Q: The target is nucleoside 2-deoxyribosyltransferase: MKKILIGGSMKFRDTIKNTMKELENIGFEPLFPNIDYTEESRDVAETIEEKSKLVWDHLKAVEQADALYFIVPNGYMGTSCKIELGYALALKKPIYFSETTNDMGLDCYTEGFIKLEELHEWRSILCTS

The starting design is a 63-residue minibinder: RKLSRYQVERVGEAALAYMGAQGDTERIAETERLVAAIQQALDQGDQEQARALFDELKRLMAQ

Which part of the target is in play?

A: Mainly the stretch from Tyr96 to Ser129, where helices, loops and a bit of strand present both hydrophobic and charged side chains. The starting binder has three helices and no reliable placement on the target. All structures and binding outcomes here are computed, not measured.

Q: One design changes binder alanine 15 to proline and methionine 19 to isoleucine in helix 1, and alanine 62 to lysine in helix 3. None has known contacts. Is it a stronger or weaker binder than the start?

A: Weaker, as predicted, and it has no reliable placement either. Proline may disrupt helix 1, though its effect can't be separated from the others. The start remains the incumbent, the best design so far.

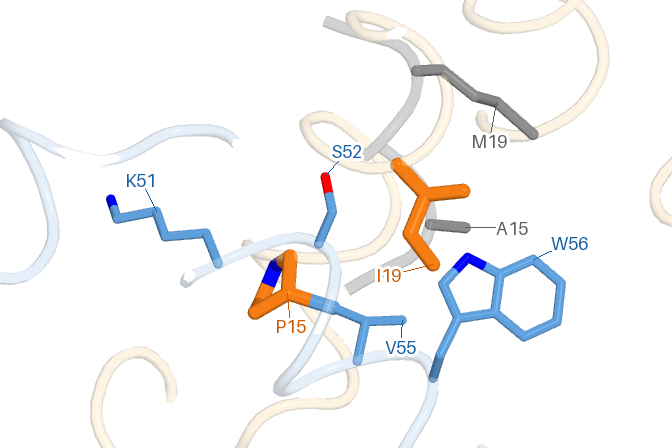
Alanine 15 to proline and methionine 19 to isoleucine, with the old binder overlaid on the new pose: old side chains gray, new ones orange, and target Lys51, Val55 and Trp56 blue. Here and below, any dashes link polar atoms that lie close in one sampled model; only those that persist from model to model count as bonds in the text.

Q: True or false: changing tyrosine 6 to glutamine and alanine 14 to leucine in helix 1, with lysine 58 to asparagine in helix 3, would favor binding.

A: False; it is predicted to disfavor binding. Neither design settles on the target, so no contacts explain the difference.

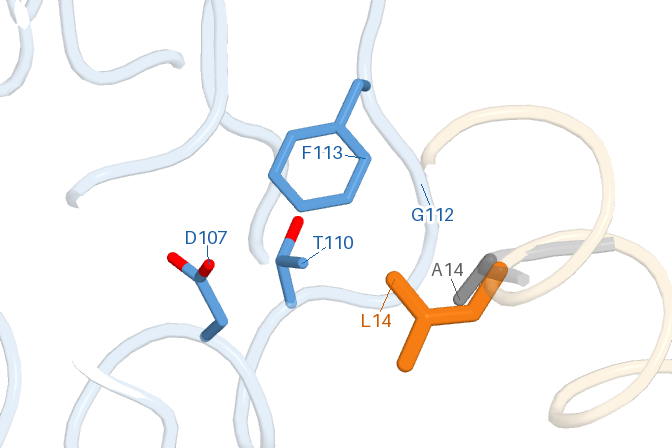
Alanine 14 to leucine near target Asp107 and Phe113, with the old binder overlaid on the new pose.

Q: Does changing tyrosine 6 to arginine, alanine 15 to valine and lysine 58 to tyrosine make the starting binder stickier?

A: No, less sticky in the prediction. Its position stays uncertain, leaving the cause open, and the start is kept.

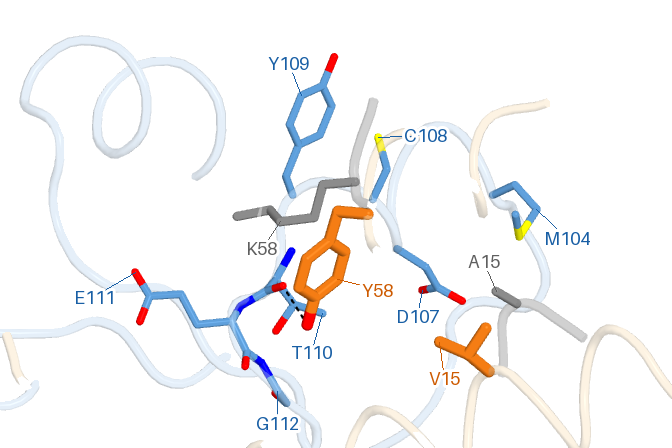
Lysine 58 to tyrosine and alanine 15 to valine near target Met104, Tyr109 and Glu111.

Q: Is the design with only tyrosine 6 to lysine worse at binding than the incumbent?

A: No, it's predicted to be better, and it becomes the incumbent. The binder now takes a definite position, with its Lys6 forming a salt bridge to target Glu121. A flexible, positive side chain plausibly suits that acidic neighbor. Arginine is positive too, but it came with other substitutions that may have masked any benefit.

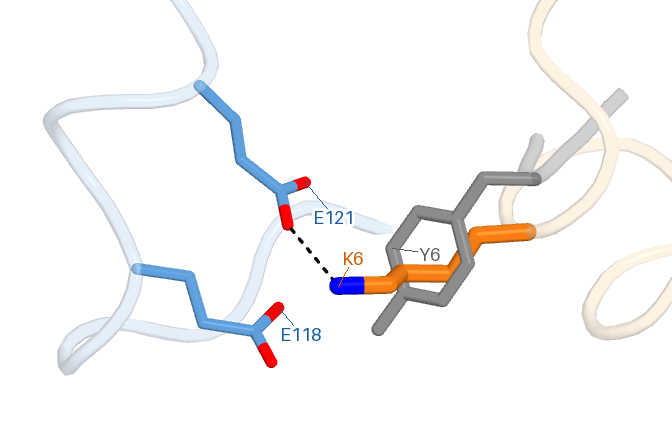
Tyrosine 6 to lysine near target Glu118 and Glu121.

Q: Binder Val11, in helix 1, rests against target Phe113. How does valine 11 to phenylalanine rate as a modification?

A: Harmful, most likely: predicted binding falls and the placement becomes uncertain. As the only substitution, it bears the blame. The larger ring probably doesn't fit where the helix meets target Phe113, and valine stays.

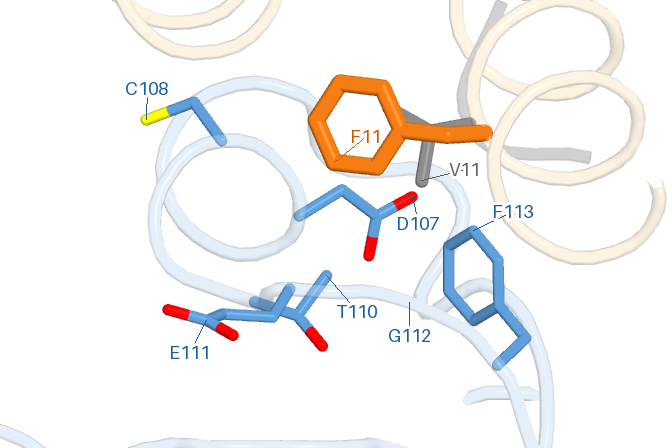
Valine 11 to phenylalanine near target Thr110, Gly112 and Phe113.

Q: Binder Ala14 touches target Phe113, and binder Met19 touches target Met104. Binder Lys58 lies against target Tyr109 and pairs with Glu111. Would alanine 14 to proline, methionine 19 to phenylalanine and lysine 58 to phenylalanine be a step backward?

A: Yes, predicted binding worsens greatly, and no dependable pose remains. Proline lacks the backbone hydrogen that a helix uses for bonding, and phenylalanine can't form a salt bridge. Either could contribute.

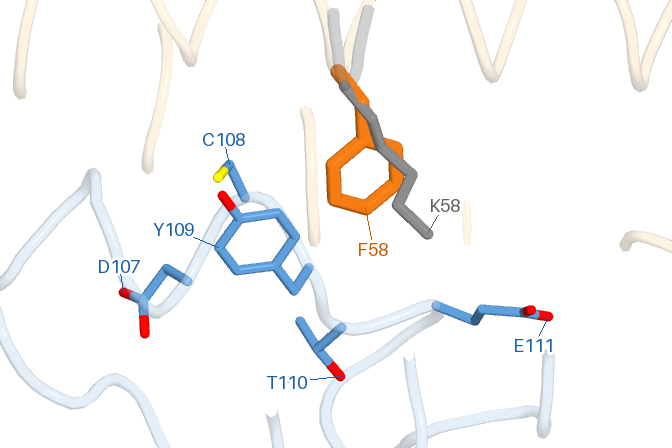
Lysine 58 to phenylalanine near target Cys108, Tyr109 and Glu111.

Q: In helix 1, binder Gln7 touches target Gly112 and hydrogen-bonds to Glu121 and the Phe113 backbone. Binder Val11 and Ala14 also meet that phenylalanine. Do glutamine 7 to tyrosine, valine 11 to isoleucine and alanine 14 to glutamate give a stronger or weaker binder?

A: Far weaker, by prediction, with no clear docking position. All three side chains grow along one face of the helix, which may crowd the target surface around Phe113.

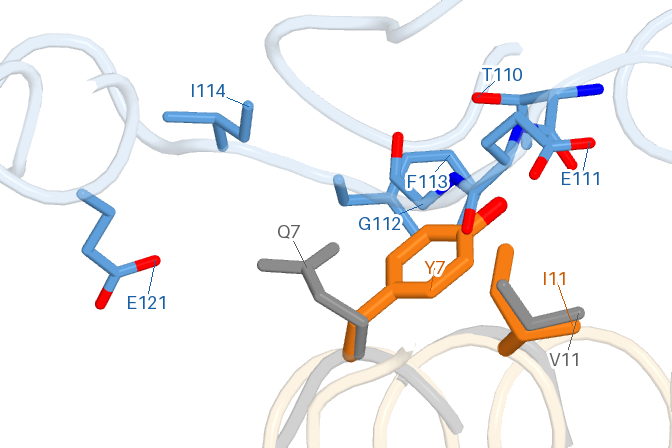
Glutamine 7 to tyrosine and valine 11 to isoleucine, overlaid on the earlier pose, near target Gly112, Phe113 and Glu121.

Q: Binder Lys2, in the opening loop, has no lasting contact. Binder Val11 meets target Phe113, and binder Lys58 meets target Tyr109 and Glu111. True or false: lysine 2 to histidine, valine 11 to tyrosine and lysine 58 to tyrosine would favor binding.

A: False; they are expected to disfavor it heavily, and the pose is unresolved. An aromatic ring at binder position 11 has already hurt on its own, and removing the charge at 58 may add to that.

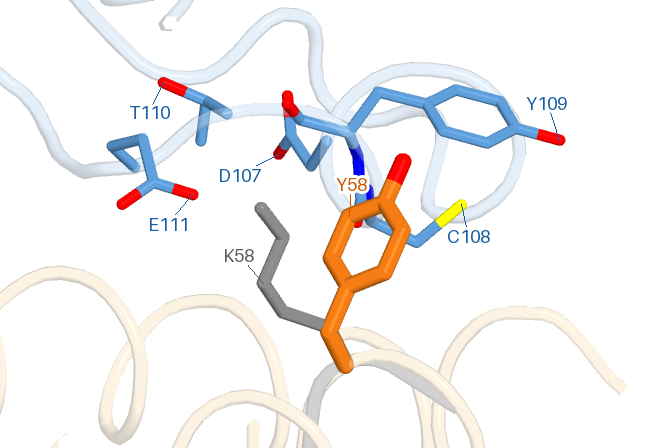
Lysine 58 to tyrosine, overlaid on the earlier pose, near target Tyr109 and Glu111.

Q: Binder Lys6 pairs with target Glu121. A turn along, binder Arg10 pairs with target Glu118, bonds to the Phe113 backbone, and touches Phe113 and the like-charged Lys115. Binder Phe54, in helix 3, meets target Glu111. Do lysine 6 to glutamate, arginine 10 to tryptophan and phenylalanine 54 to tyrosine make the binder stickier?

A: No, much less sticky as modelled, with no trustworthy placement. A likely reason is that helix 1 gives up positive charges facing target glutamates and gains a negative one.

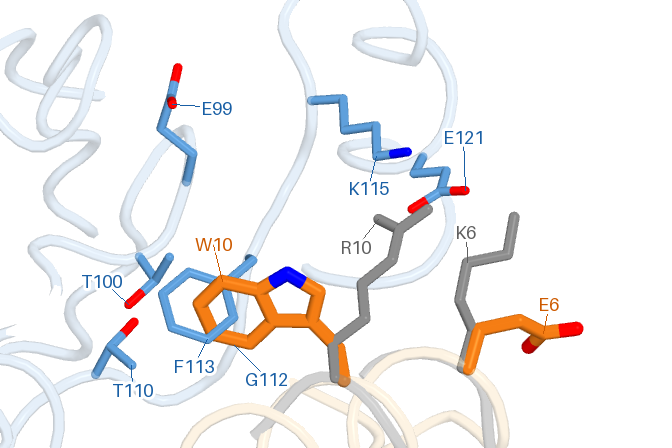
Arginine 10 to tryptophan and lysine 6 to glutamate, overlaid on the earlier pose, near target Phe113, Lys115 and Glu121.

Q: Binder Arg1 touches target Pro94, hydrogen-bonds to Tyr96 and pairs with Glu111. Binder Val11 and Ala62 meet target Phe113 and Cys108, respectively. Is a design with arginine 1 to tryptophan, valine 11 to alanine and alanine 62 to leucine worse than the incumbent?

A: Yes, far worse in the prediction, and it can't be placed reliably. A lost salt bridge, thinner packing against target Phe113 and crowding at Cys108 are all possible causes.

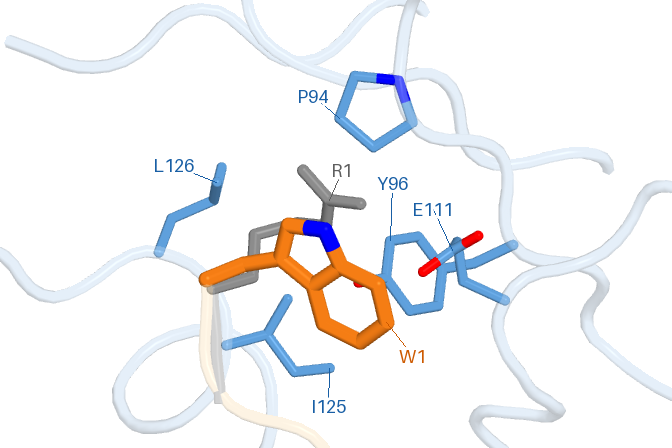
Arginine 1 to tryptophan, overlaid on the earlier pose, near target Pro94, Tyr96 and Glu111.

Q: Neither binder Lys2 nor binder Glu26, in helix 2, keeps a contact with the target. How do you rate lysine 2 to glutamate with glutamate 26 to arginine?

A: Beneficial, most likely; the prediction makes this the incumbent. Neither new side chain holds on to the target, but binder Ser4, Lys6 and Gln7 now meet target Trp122. Binder Arg10 leaves target Lys115, and binder Arg1 loses its bond to target Tyr96. The gain seems indirect, perhaps from added packing and less charge repulsion.

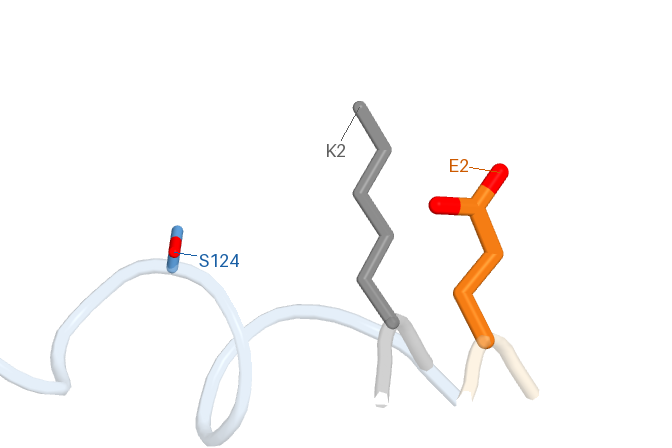
Lysine 2 to glutamate near target Ser124.

Q: Binder Arg1 still touches target Pro94 and pairs with Glu111. In helix 1, binder Tyr18 meets target Asn102 and Met104, and binder Met19 also meets that methionine. Would arginine 1 to glutamine, tyrosine 18 to arginine and methionine 19 to tryptophan be a step backward?

A: Yes, computed binding worsens sharply, and the pose becomes uncertain. Removing a salt bridge while adding charge and bulk beside target Met104 could unsettle both ends of helix 1.

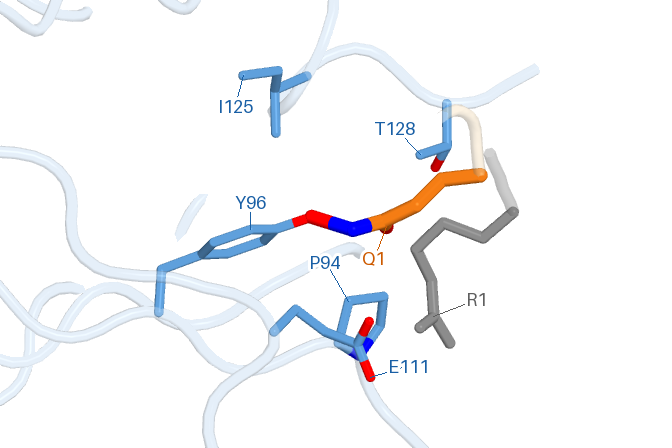
Arginine 1 to glutamine near target Pro94, Tyr96 and Glu111.

Q: Binder Gln7 lies against target Gly112 and Trp122 and bonds to the Phe113 backbone. Binder Ala62 touches target Cys108. Is the design with glutamine 7 to arginine and alanine 62 to tryptophan stronger or weaker than the incumbent?

A: It is predicted to be much weaker, with no settled position. Both substitutions put larger side chains into the interface, so crowding is plausible at either spot.

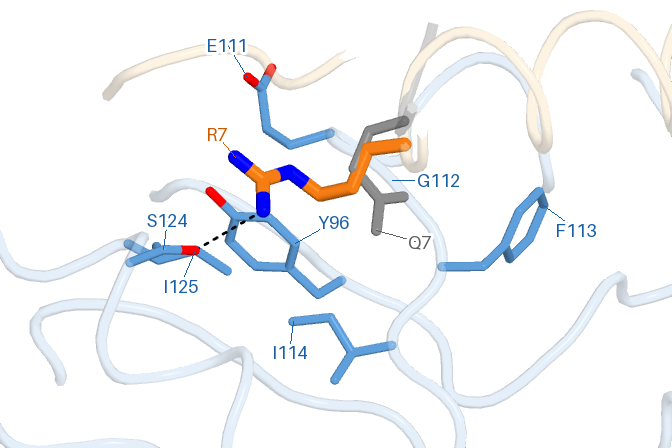
Glutamine 7 to arginine near target Glu111, Gly112, Phe113 and Ile125.

Q: Binder Gln7 has those same contacts, and binder Ala14 sits against target Phe113. True or false: glutamine 7 to leucine with alanine 14 to aspartate would favor binding.

A: False; modelled binding drops steeply, and no firm pose emerges. Leucine's side chain can't hydrogen-bond, and aspartate puts a charge against a hydrophobic ring while suiting a helix poorly. Either may be responsible.

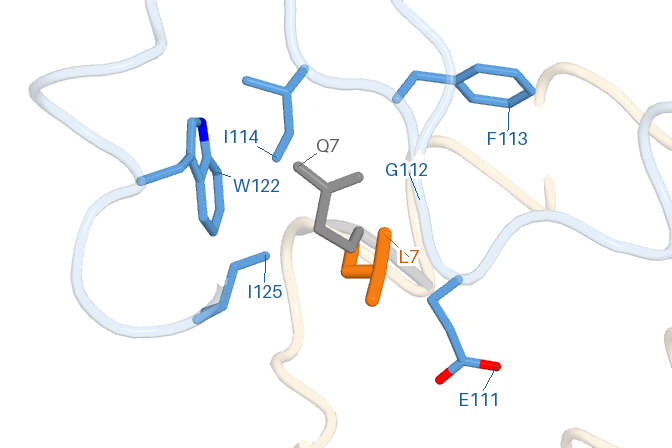
Glutamine 7 to leucine, overlaid on the earlier pose, near target Gly112, Phe113 and Trp122.

Q: Binder Arg1 meets target Pro94 and Glu111. Binder Arg27, in helix 2, grazes target Met104, and binder Phe54 just brushes target Thr110 and Glu111. Do arginine 1 to methionine, arginine 27 to aspartate and phenylalanine 54 to aspartate make the binder stickier?

A: No, far less sticky by prediction, with its placement in doubt. Together they make the binder more negative, which probably suits this acidic site badly, especially near target Glu111.

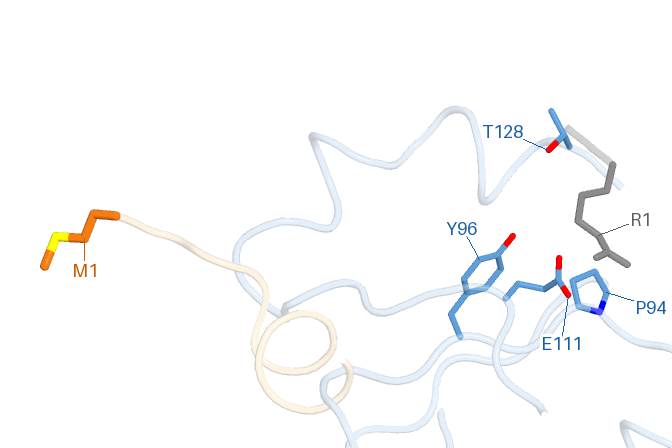
Arginine 1 to methionine, overlaid on the earlier pose, near target Pro94, Tyr96 and Glu111.

Q: In helix 1, binder Glu9 and Gly20 have no regular partners, while binder Tyr18 touches target Asn102 and Met104. Is a design with glutamate 9 to valine, tyrosine 18 to histidine and glycine 20 to arginine worse at binding?

A: No, it's expected to be better, and it takes over as incumbent. Binder His18 keeps only the contact with target Met104, and binder Val9 and Arg20 gain none. The contacts don't explain the improvement. Replacing glycine may steady the helix, or a more positive binder may suit the site.

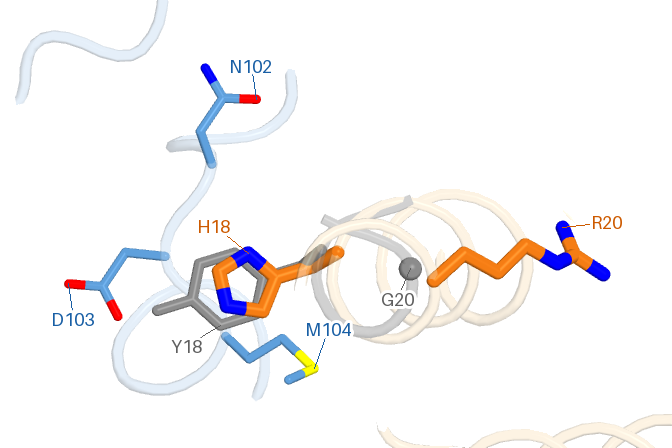
Tyrosine 18 to histidine and glycine 20 to arginine, with target Asn102, Asp103 and Met104.

Q: Binder Met19 touches target Met104, while binder Thr25 and Ile38, in helix 2, make no lasting contact. How do methionine 19 to tyrosine, threonine 25 to proline and isoleucine 38 to serine rate?

A: Most likely beneficial, according to the prediction, and all are carried forward. None of the new side chains engages the target steadily. Elsewhere, binder Ser4 and Lys6 reach target Ile125, and that lysine bonds to the target's Glu121 backbone. Binder Gln7 lets go of target Gly112 and the Phe113 backbone. Helix 1 may be seated a little differently, but no single substitution can take the credit.

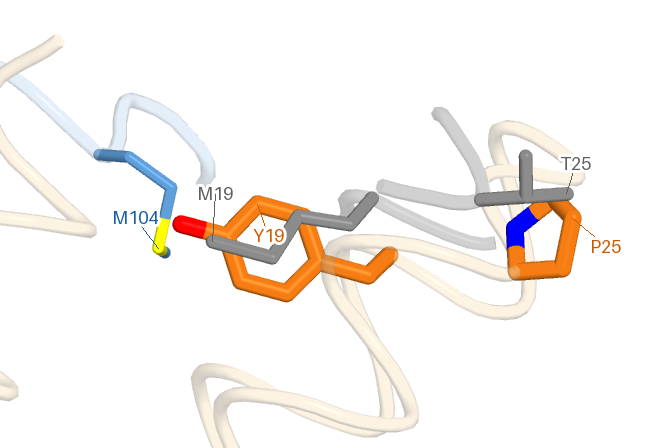
Methionine 19 to tyrosine and threonine 25 to proline, with target Met104.

Q: In the opening loop, binder Arg1 now touches target Ser129, and binder Ser4 touches target Ile125. Binder Phe54 lies against target Glu111. Would arginine 1 to glutamine, serine 4 to glutamate and phenylalanine 54 to isoleucine be a step backward?

A: Yes, a large one in predicted binding. All three positions lose their contacts, and binder Lys6 loses target Ile125 and the Glu121 backbone. Binder Gln7 trades the target's Glu111 backbone for Gly112 and the Phe113 backbone, while binder Leu3 meets target Trp122. Those gains apparently fail to offset the lost grip around target Ile125 and Glu111.

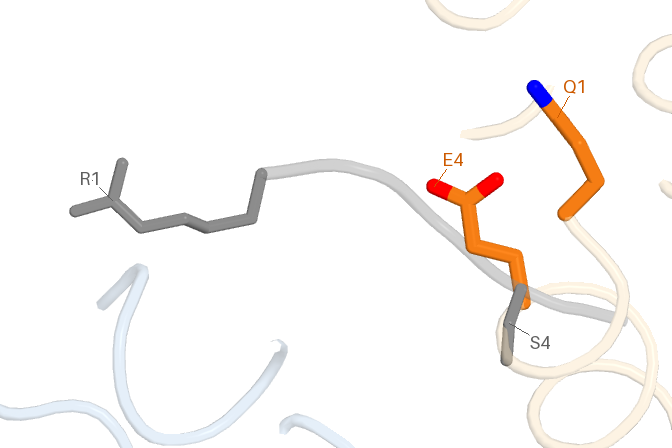
Arginine 1 to glutamine and serine 4 to glutamate, with the old binder overlaid on the new pose and no target residue close enough to draw.

Q: Binder Ser4 meets target Ile125, and binder Met61, in helix 3, lies against target Met104, Asp107 and Cys108. Do serine 4 to isoleucine and methionine 61 to arginine give a stronger or weaker binder?

A: Far weaker, as computed. Binder Arg61 still touches target Met104 and Cys108, and adds hydrogen bonds to Thr110 and the backbones of Asp107, Cys108 and Thr110. But the pose shifts, and binder Ile4 has no stable partner. Binder Leu3 reaches target Glu121 and Ser124. Binder Lys6 swaps its backbone bond with target Glu121 for a salt bridge and leaves Trp122 and Ile125. The new polar contacts may not repay the lost packing and the cost of partly burying a charge.

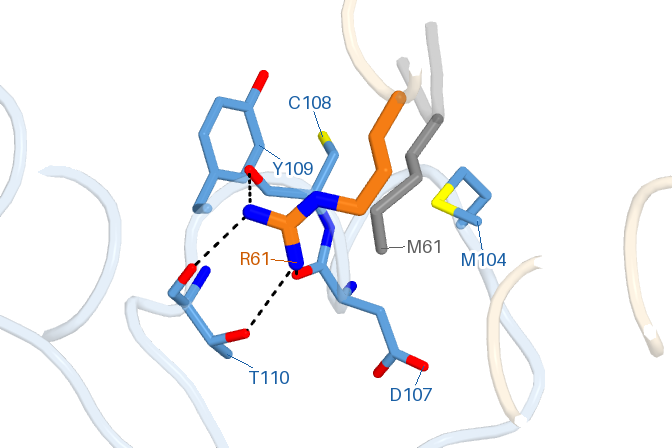
Methionine 61 to arginine near target Met104, Asp107, Cys108 and Thr110.

Q: Which design is best overall?

A: The incumbent, which is predicted to bind far better than the start and has a confidently modelled interface. It carries lysine 2 to glutamate, tyrosine 6 to lysine, glutamate 9 to valine, tyrosine 18 to histidine, methionine 19 to tyrosine, glycine 20 to arginine, threonine 25 to proline, glutamate 26 to arginine and isoleucine 38 to serine.

Its sequence is: RELSRKQVVRVGEAALAHYRAQGDPRRIAETERLVAASQQALDQGDQEQARALFDELKRLMAQ

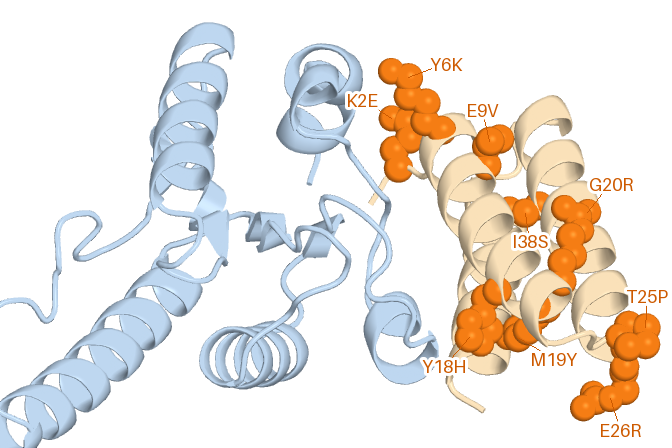
The whole final complex, with the target pale blue, the binder pale orange, and side chains that differ from the start as orange spheres.

Q: So what does this target want from a binder?

A: The predictions favor compact hydrophobic contacts flanked by positive side chains, carried mainly on helices 1 and 3. On helix 1, they favor small residues, binder Val11 and Ala14, against target Phe113. Binder Arg10 pairs with target Glu118, polar binder Gln7 hydrogen-bonds to target Glu111, and binder His18 meets target Met104. Lysine at binder position 6 is the only gain isolated to one substitution. It ends up lying along target Trp122 and Ile125 and bonding to the Glu121 backbone, with the binder's small Ser4 alongside.

On helix 3, they favor positive binder Arg51 and Lys58 paired with target Glu111, with binder Phe54 against that same glutamate. Uncharged binder Met61 lies across target Met104, Asp107 and Cys108, and small binder Ala62 also meets that cysteine.

They disfavor an aromatic ring at binder position 11. With less certainty, because those substitutions came in groups, they also disfavor bulk at 7, 14 or 62, proline within helix 1, replacing binder Arg1, Ser4 or Met61, and removing or reversing charges that face the target's glutamates. Positions away from the interface also deserve attention, since several predicted gains come with substitutions there.